Student: How does a small helical binder grip a surface where greasy side chains sit among charged ones? My target is TsaB from Chlamydiia, a subunit of a tRNA-modifying complex.

Target sequence: MMAPMNFLVIDTSSPQSFVALCKEGVLSTVPLPPLKQSQSLLPAIEKLVENGPPLTFIAIGTGPGSFTGTRVGVMAAKALSFSLKVPLLPFCSLKIFTPSTDGPFALIGDAKSRGSYILEGVKEGENITYFTPKIGEKKAPSTSLNLPFLKAFLEDKFHQNGGSSHKEVVISYLTSC

Starting binder, 63 residues: EEEEEAEEEEEELEEFREFAEDIIERSIFFNGFSPEDAARLIKALEELLEEFVEELEEERRHQ

Structure prediction before any mutation:
Amino acid sequence: MMAPMNFLVIDTSSPQSFVALCKEGVLSTVPLPPLKQSQSLLPAIEKLVENGPPLTFIAIGTGPGSFTGTRVGVMAAKALSFSLKVPLLPFCSLKIFTPSTDGPFALIGDAKSRGSYILEGVKEGENITYFTPKIGEKKAPSTSLNLPFLKAFLEDKFHQNGGSSHKEVVISYLTSC
Amino acid sequence: EEEEEAEEEEEELEEFREFAEDIIERSIFFNGFSPEDAARLIKALEELLEEFVEELEEERRHQ
Repeated sequence: MMAPMNFLVIDTSSPQSFVALCKEGVLSTVPLPPLKQSQSLLPAIEKLVENGPPLTFIAIGTGPGSFTGTRVGVMAAKALSFSLKVPLLPFCSLKIFTPSTDGPFALIGDAKSRGSYILEGVKEGENITYFTPKIGEKKAPSTSLNLPFLKAFLEDKFHQNGGSSHKEVVISYLTSC
Repeated sequence: EEEEEAEEEEEELEEFREFAEDIIERSIFFNGFSPEDAARLIKALEELLEEFVEELEEERRHQ
């Protein structure tokens, strides 16, 4: 049985912004207010990281989503990665909203004047297929975070591929979802 | 609508700049650093600010 990984998760790409710490298999989440996330982000990181365990990686949502919001989160993650000498694990921010129920789904982000970011897929038990992302007509954005899914997804992603240097992480608009 | 969007982008630019300054002021990012390592982190933050400005200008041209 593998020991649980300790890691930090940051996503500031949408109004459902948060910082979370996975410590010994338990996820502790600090939601961030939807406006001016930059004012709450660093205090939330300090609360979770100071006196915390050594981290295996820092997971960072790279969008698509808010132009400035996503970049604030990425900047914080890169600074932490440099400071703590910890690899980054980038992820598509829309995948946080992946439903637990089977069937087709659509994950929707706000693209402002361009409409919506749309990531469609289908869930068949544990098999999840994500289709090609696109920009489409304005729709109500996804709001239901699936943090248990995200935790397992990130653990598997790190197990399979490891992390990246802070210099390798770039903002993902649509192409890397 | 375009004027409101431009005002929001200007506010977002100021927010991003203030955030980078806030990182520089927080000891958790610099604890145990040599002056050389601190300079490298500050340089990296400056590069991110430059990238942000370039990307914001590109975003404005495509909207």

Tutor: It has to cover the nonpolar patches without stranding charges. Every structure and outcome here is computed, and no experiment confirms them.

Student: Binder Phe19 rests against target Ser38, Leu41, Leu42, Val72, Met75 and Ala76. Should I expect F19M to boost binding?

Tutor: No, expect essentially no change in predicted binding, so Phe19 stays. Methionine keeps every partner but Ala76, suggesting that a flexible hydrophobic chain can replace the ring.

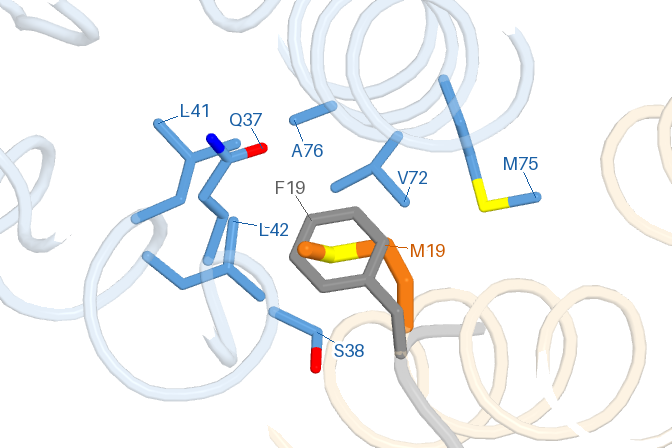
F19M near target Leu42, Val72 and Met75, with the old side chain gray, the new one orange and target residues blue. Here and below, any dashes link polar atoms that lie close in one sampled model; only those that persist from model to model count as bonds in the text.

Student: Binder Ala44 has no steady contact. True or false: A44F would outperform the starting design.

Tutor: True, it is predicted to, and becomes the current lead. The ring reaches target Lys78, Phe82 and His166, probably covering surface that alanine is too short to reach.

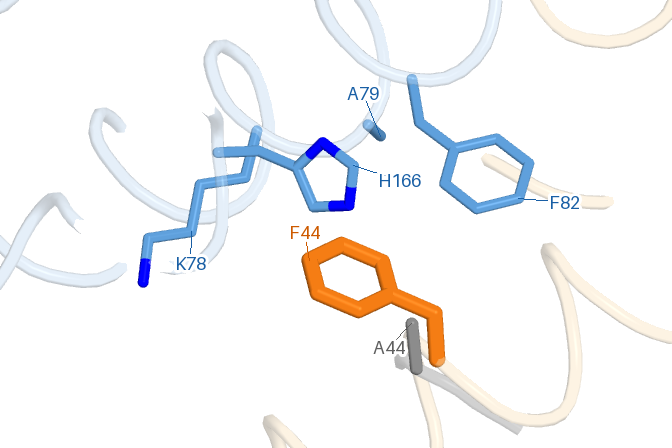
A44F beside target Lys78, Phe82 and His166.

Student: Glu15 hydrogen-bonds to target Ser38 and touches Thr68, Asp22 meets target Leu42, and Leu56 meets target Phe67. Say whether E15K, D22H and L56A together raise binding.

Tutor: They don't; they lower predicted binding and are dropped. Lys15 and His22 only graze the target, while Ala56 still reaches Phe67. The lost hydrogen bond may matter, but the effects cannot be separated.

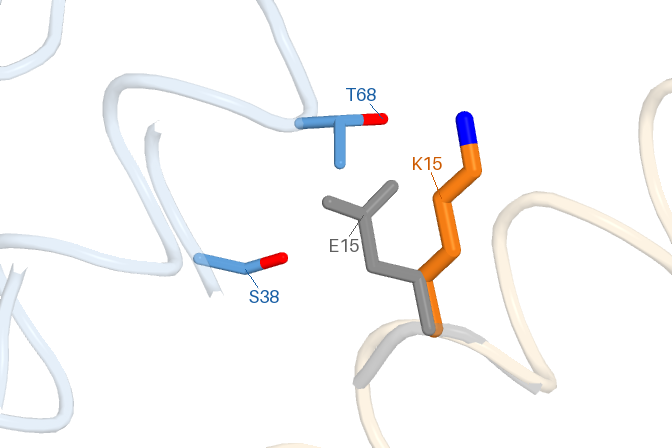
E15K beside target Ser38 and Thr68.

Student: Besides Glu15 on target Ser38, Phe29 contacts target Leu42, Ala79, Leu80 and Ser83, and Leu41 contacts target Ala79 and Phe82. Is E15S, F29H, L41E a gain-of-affinity combination?

Tutor: No, it sharply reduces predicted affinity and is discarded. No reliable bound arrangement emerges, so I can only suspect that polar groups, especially charged Glu41, suit this greasy patch poorly.

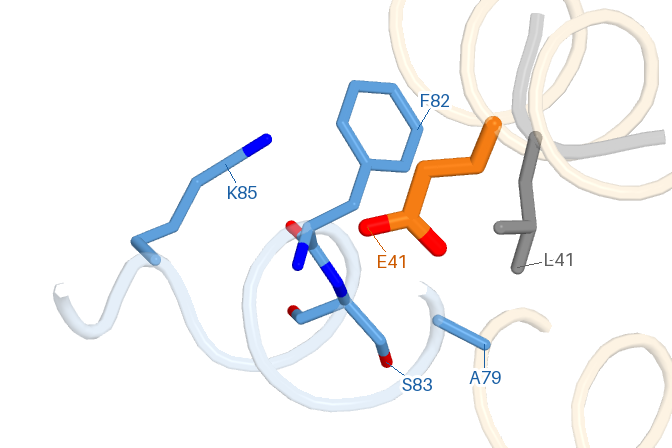
L41E near target Ala79, Phe82 and Ser83.

Student: Arg26 touches target Leu42 and Pro43 and forms a salt bridge with Glu46. Leu56 lies on target Phe67. Can I order R26M with L56W without worrying about losing binding?

Tutor: No, predicted binding drops steeply, so neither is kept. Met26 meets target Leu42 and Leu80 but leaves Glu46. Trp56 still touches Phe67, while binder Phe16 loses it. The bulky tryptophan may disturb that packing, though either substitution could be responsible.

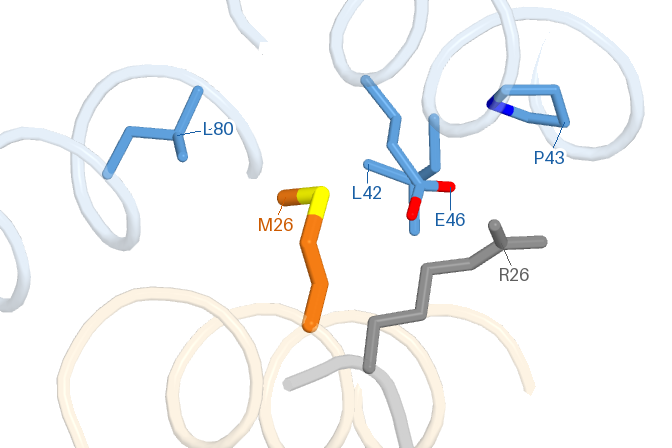
R26M among target Leu42, Pro43, Glu46 and Leu80.

Student: Glu12 hydrogen-bonds to target Thr68, Phe33 covers target Phe82 and Ser83, and Leu48 touches target Met75 and Lys78. With E12V, F33L and L48V, does the binder become less sticky?

Tutor: No, it is predicted to become stickier, and all three join the current lead. Val12 merely brushes Thr68, Leu33 brushes Ser83, and Val48 keeps Met75. Binder Glu55 gains packing against target Arg71, but these mostly thinner contacts don't explain the improvement.

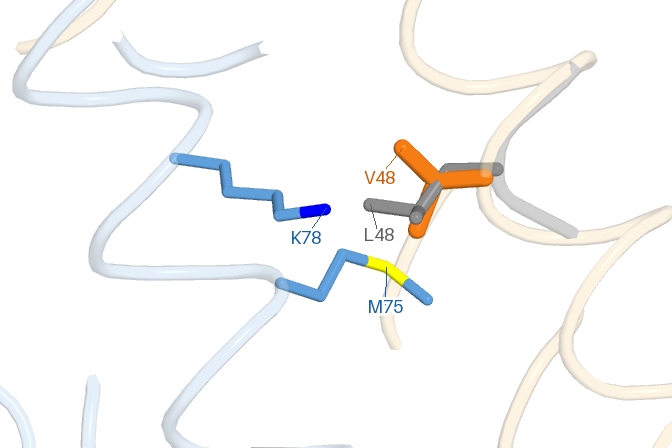
L48V beside target Met75 and Lys78.

Student: Phe16 sits against target Phe67, Thr68, Arg71 and Val72. Should I expect F16V to boost binding?

Tutor: No, expect a decline in modelled binding; Phe16 stays. Valine only skims target Thr68, Val72 and Met75, and is probably too short to fill the space.

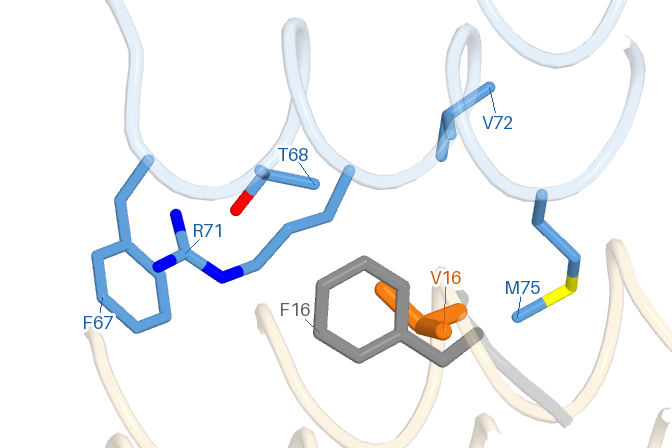
F16V near target Phe67, Thr68, Arg71, Val72 and Met75.

Student: Arg40 leans on target Phe82. True or false: R40E would outperform the current lead.

Tutor: False, the two are predicted to roughly tie, so Arg40 remains. Glutamate also touches Phe82, suggesting that the contact depends little on charge.

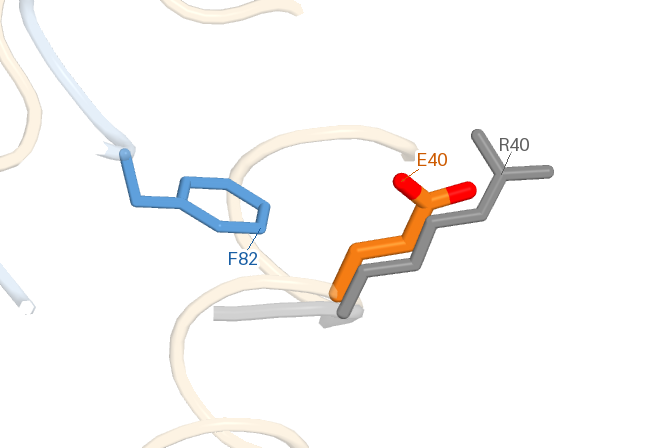
R40E beside target Phe82.

Student: Ile28 touches target Glu46. Say whether I28A raises binding.

Tutor: It doesn't; it lowers predicted binding greatly and is set aside. Alanine still touches Glu46, and binder Arg40 loses target Phe82. Those small changes hardly account for such a fall.

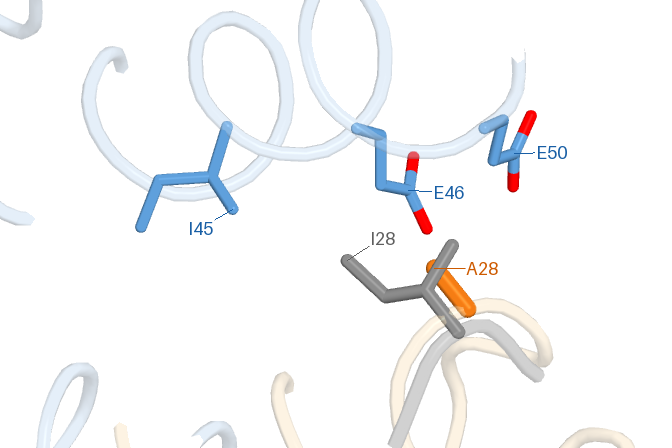
I28A near target Ile45, Glu46 and Glu50.

Student: Arg26 still pairs with target Glu46 and touches Leu42 and Pro43, while binder Asn31 has no steady partner. Is R26F with N31A a gain-of-affinity combination?

Tutor: Yes, predicted affinity improves, and this mutant becomes the current lead. Phe26 lies against target Leu42, Ile45, Glu46 and Leu80, Ala31 meets target Ser83, and binder Phe30 gains target Val49. Broader nonpolar packing plausibly outweighs the lost salt bridge, though neither substitution can claim sole credit.

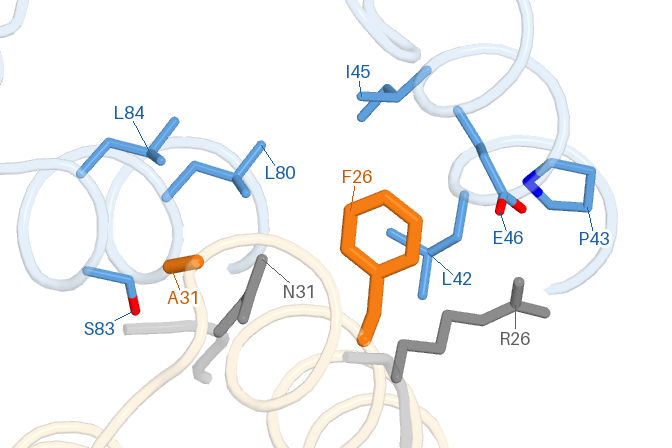
R26F and N31A near target Leu42, Ile45, Glu46, Leu80 and Ser83.

Student: Ile23 contacts target Leu42, Ala76 and Ala79; Arg40, target Phe82; and Phe52, target Arg71, Met75 and Tyr173. Can I order I23Y, R40M and F52Y together without worrying about losing binding?

Tutor: No, binding likely drops a long way, so the current lead stands. Tyr23 hydrogen-bonds to target Ser83 and the backbone of Ala79 and Leu80, but loses Ala76. Met40 grazes Phe82, and Tyr52 keeps only Arg71. Perhaps tyrosine is too large for position 23, despite its hydrogen bonds.

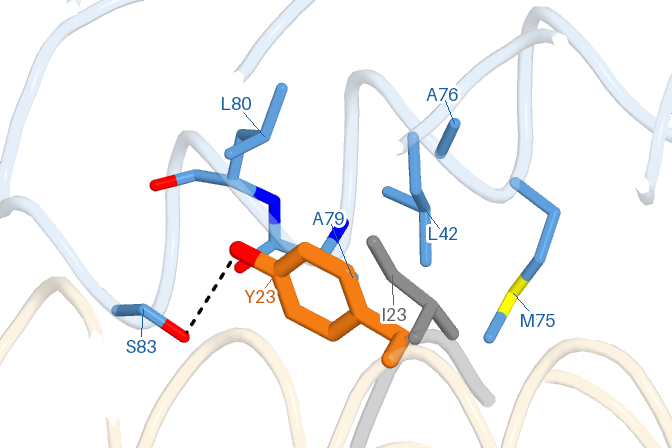
I23Y among target Leu42, Ala76, Ala79, Leu80 and Ser83.

Student: Leu41 meets target Ala79 and Phe82, Leu49 skims target Met75, and Glu55 touches target Phe67 and Tyr173 while forming a salt bridge with Arg71. With L41F, L49I and E55R, does the binder become less sticky?

Tutor: Yes, much less sticky in the prediction, and none is retained. Phe41 and Ile49 keep the same partners. Arg55 keeps both aromatic neighbors but loses the salt bridge, placing a positive charge near Arg71. That is a plausible cause, although binder Ile23 also loses target Leu42 and Ala76.

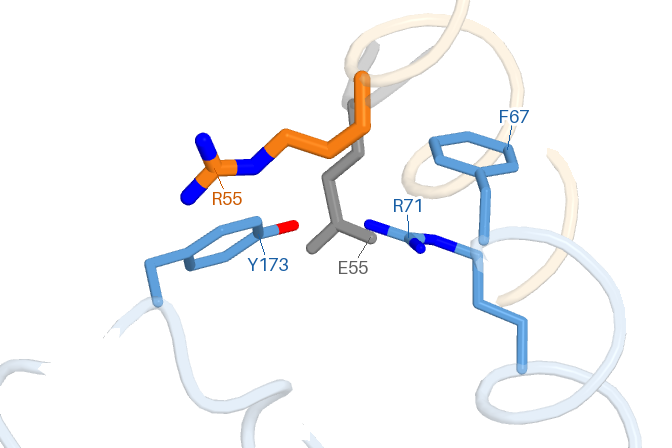
E55R near target Phe67, Arg71 and Tyr173.

Student: Phe52 lies on target Arg71, Met75 and Tyr173. Should I expect F52Y alone to boost binding?

Tutor: No, expect about the same modelled binding; Phe52 stays. Tyrosine adds hydrogen bonds to the backbone of Arg71 and Met75 but loses Tyr173, possibly an even trade. This points to I23Y or R40M in the earlier triple mutant's decline.

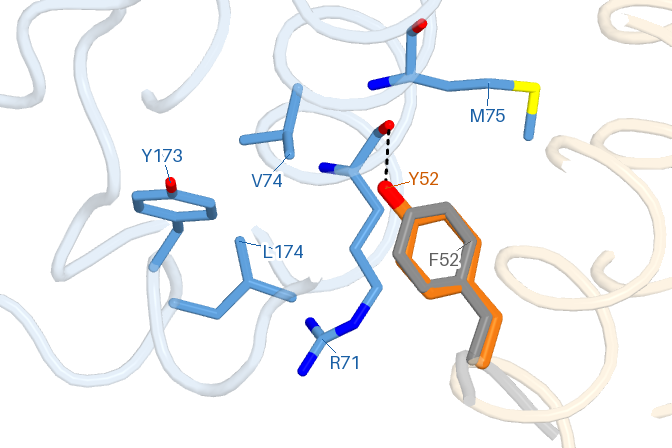
F52Y near target Arg71, Met75 and Tyr173.

Student: Val12 brushes target Thr68, and Glu55 contacts target Phe67, Arg71 and Tyr173. True or false: V12Y with E55Y would outperform the current lead.

Tutor: False, it is predicted to underperform badly and is dropped. Tyr12 reaches Phe67 and Thr68, but Tyr55 holds only Phe67. Both replacements of Glu55 remove the salt bridge, which suggests it matters, though neither comes alone.

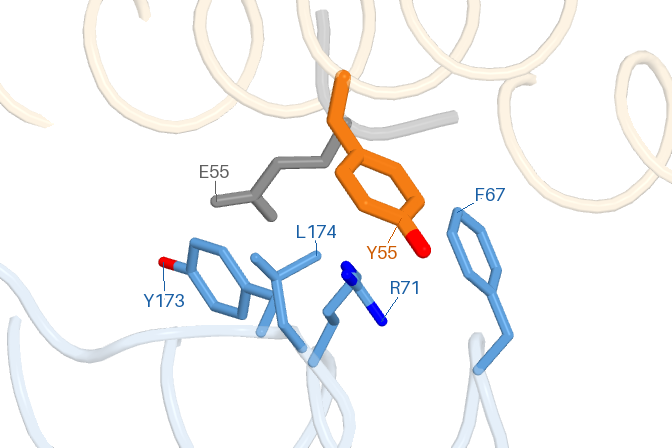
E55Y near target Phe67, Arg71 and Tyr173.

Student: Phe16 now touches target Phe67, Thr68, Arg71 and Met75, while binder Arg60 has no steady contact. Say whether F16L with R60Y raises binding.

Tutor: It doesn't; predicted binding is about flat, and the current lead stands. Leu16 keeps Arg71 and Met75, binder Val12 picks up Phe67, and Tyr60 finds no lasting partner. Leucine may supply the reach that valine lacks at position 16.

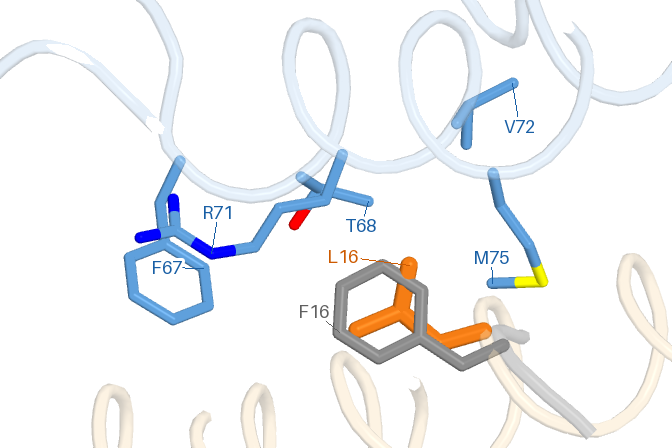
F16L near target Phe67, Thr68, Arg71 and Met75.

Student: Phe29 now only grazes target Glu46, and Arg40 touches target Phe82. Is F29A with R40E a gain-of-affinity combination?

Tutor: No, predicted affinity is essentially unchanged, so neither is adopted. Ala29 has no steady contact and Glu40 keeps Phe82. The ring at 29 apparently contributes little by this stage.

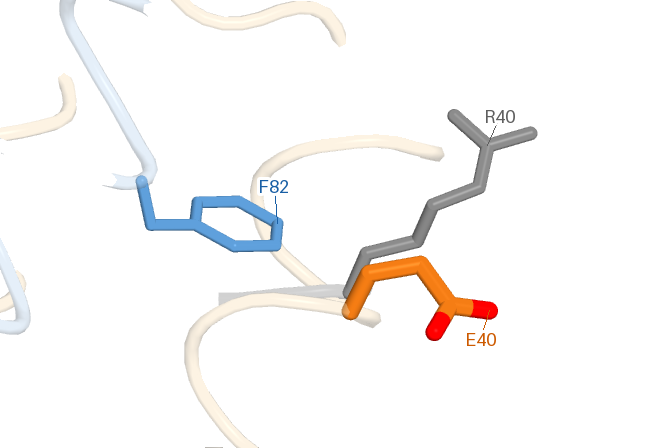
R40E next to target Phe82.

Student: Which design comes out best?

Tutor: The one carrying A44F, E12V, F33L, L48V, R26F and N31A. It is predicted to bind far better than the start, with a confidently modelled interface.

Final binder: EEEEEAEEEEEVLEEFREFAEDIIEFSIFFAGLSPEDAARLIKFLEEVLEEFVEELEEERRHQ

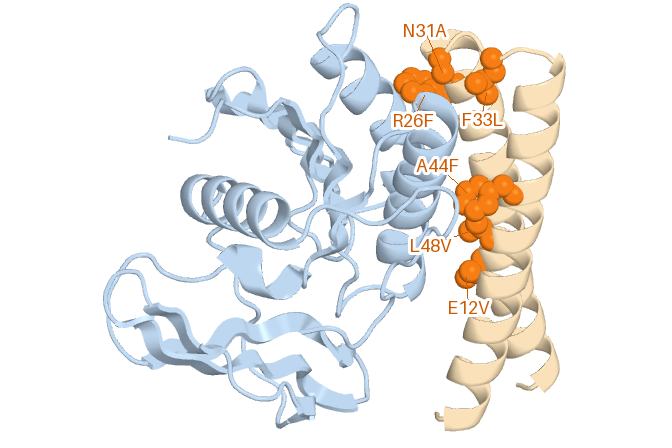
The final complex, with the target pale blue, the binder pale orange and side chains that differ from the start as orange spheres.

Student: What does this target want from a binder?

Tutor: The predictions favor a broad hydrophobic face. On the binder's first helix, that means phenylalanine or perhaps leucine at 16 and phenylalanine or methionine at 19, around target Met75, then Ile23 and Phe26 by target Leu42. On the second helix, they favor Leu41 and Phe44 against target Phe82, and an aromatic ring at 52 by target Arg71. Binder position 40 accepts either charge.

They also favor keeping Glu15 for target Ser38 and Glu55 for target Arg71, though that evidence comes from combined substitutions. Avoid shrinking binder position 16 to valine or 28 to alanine and, more tentatively, placing tyrosine at 23 or a charge at 41.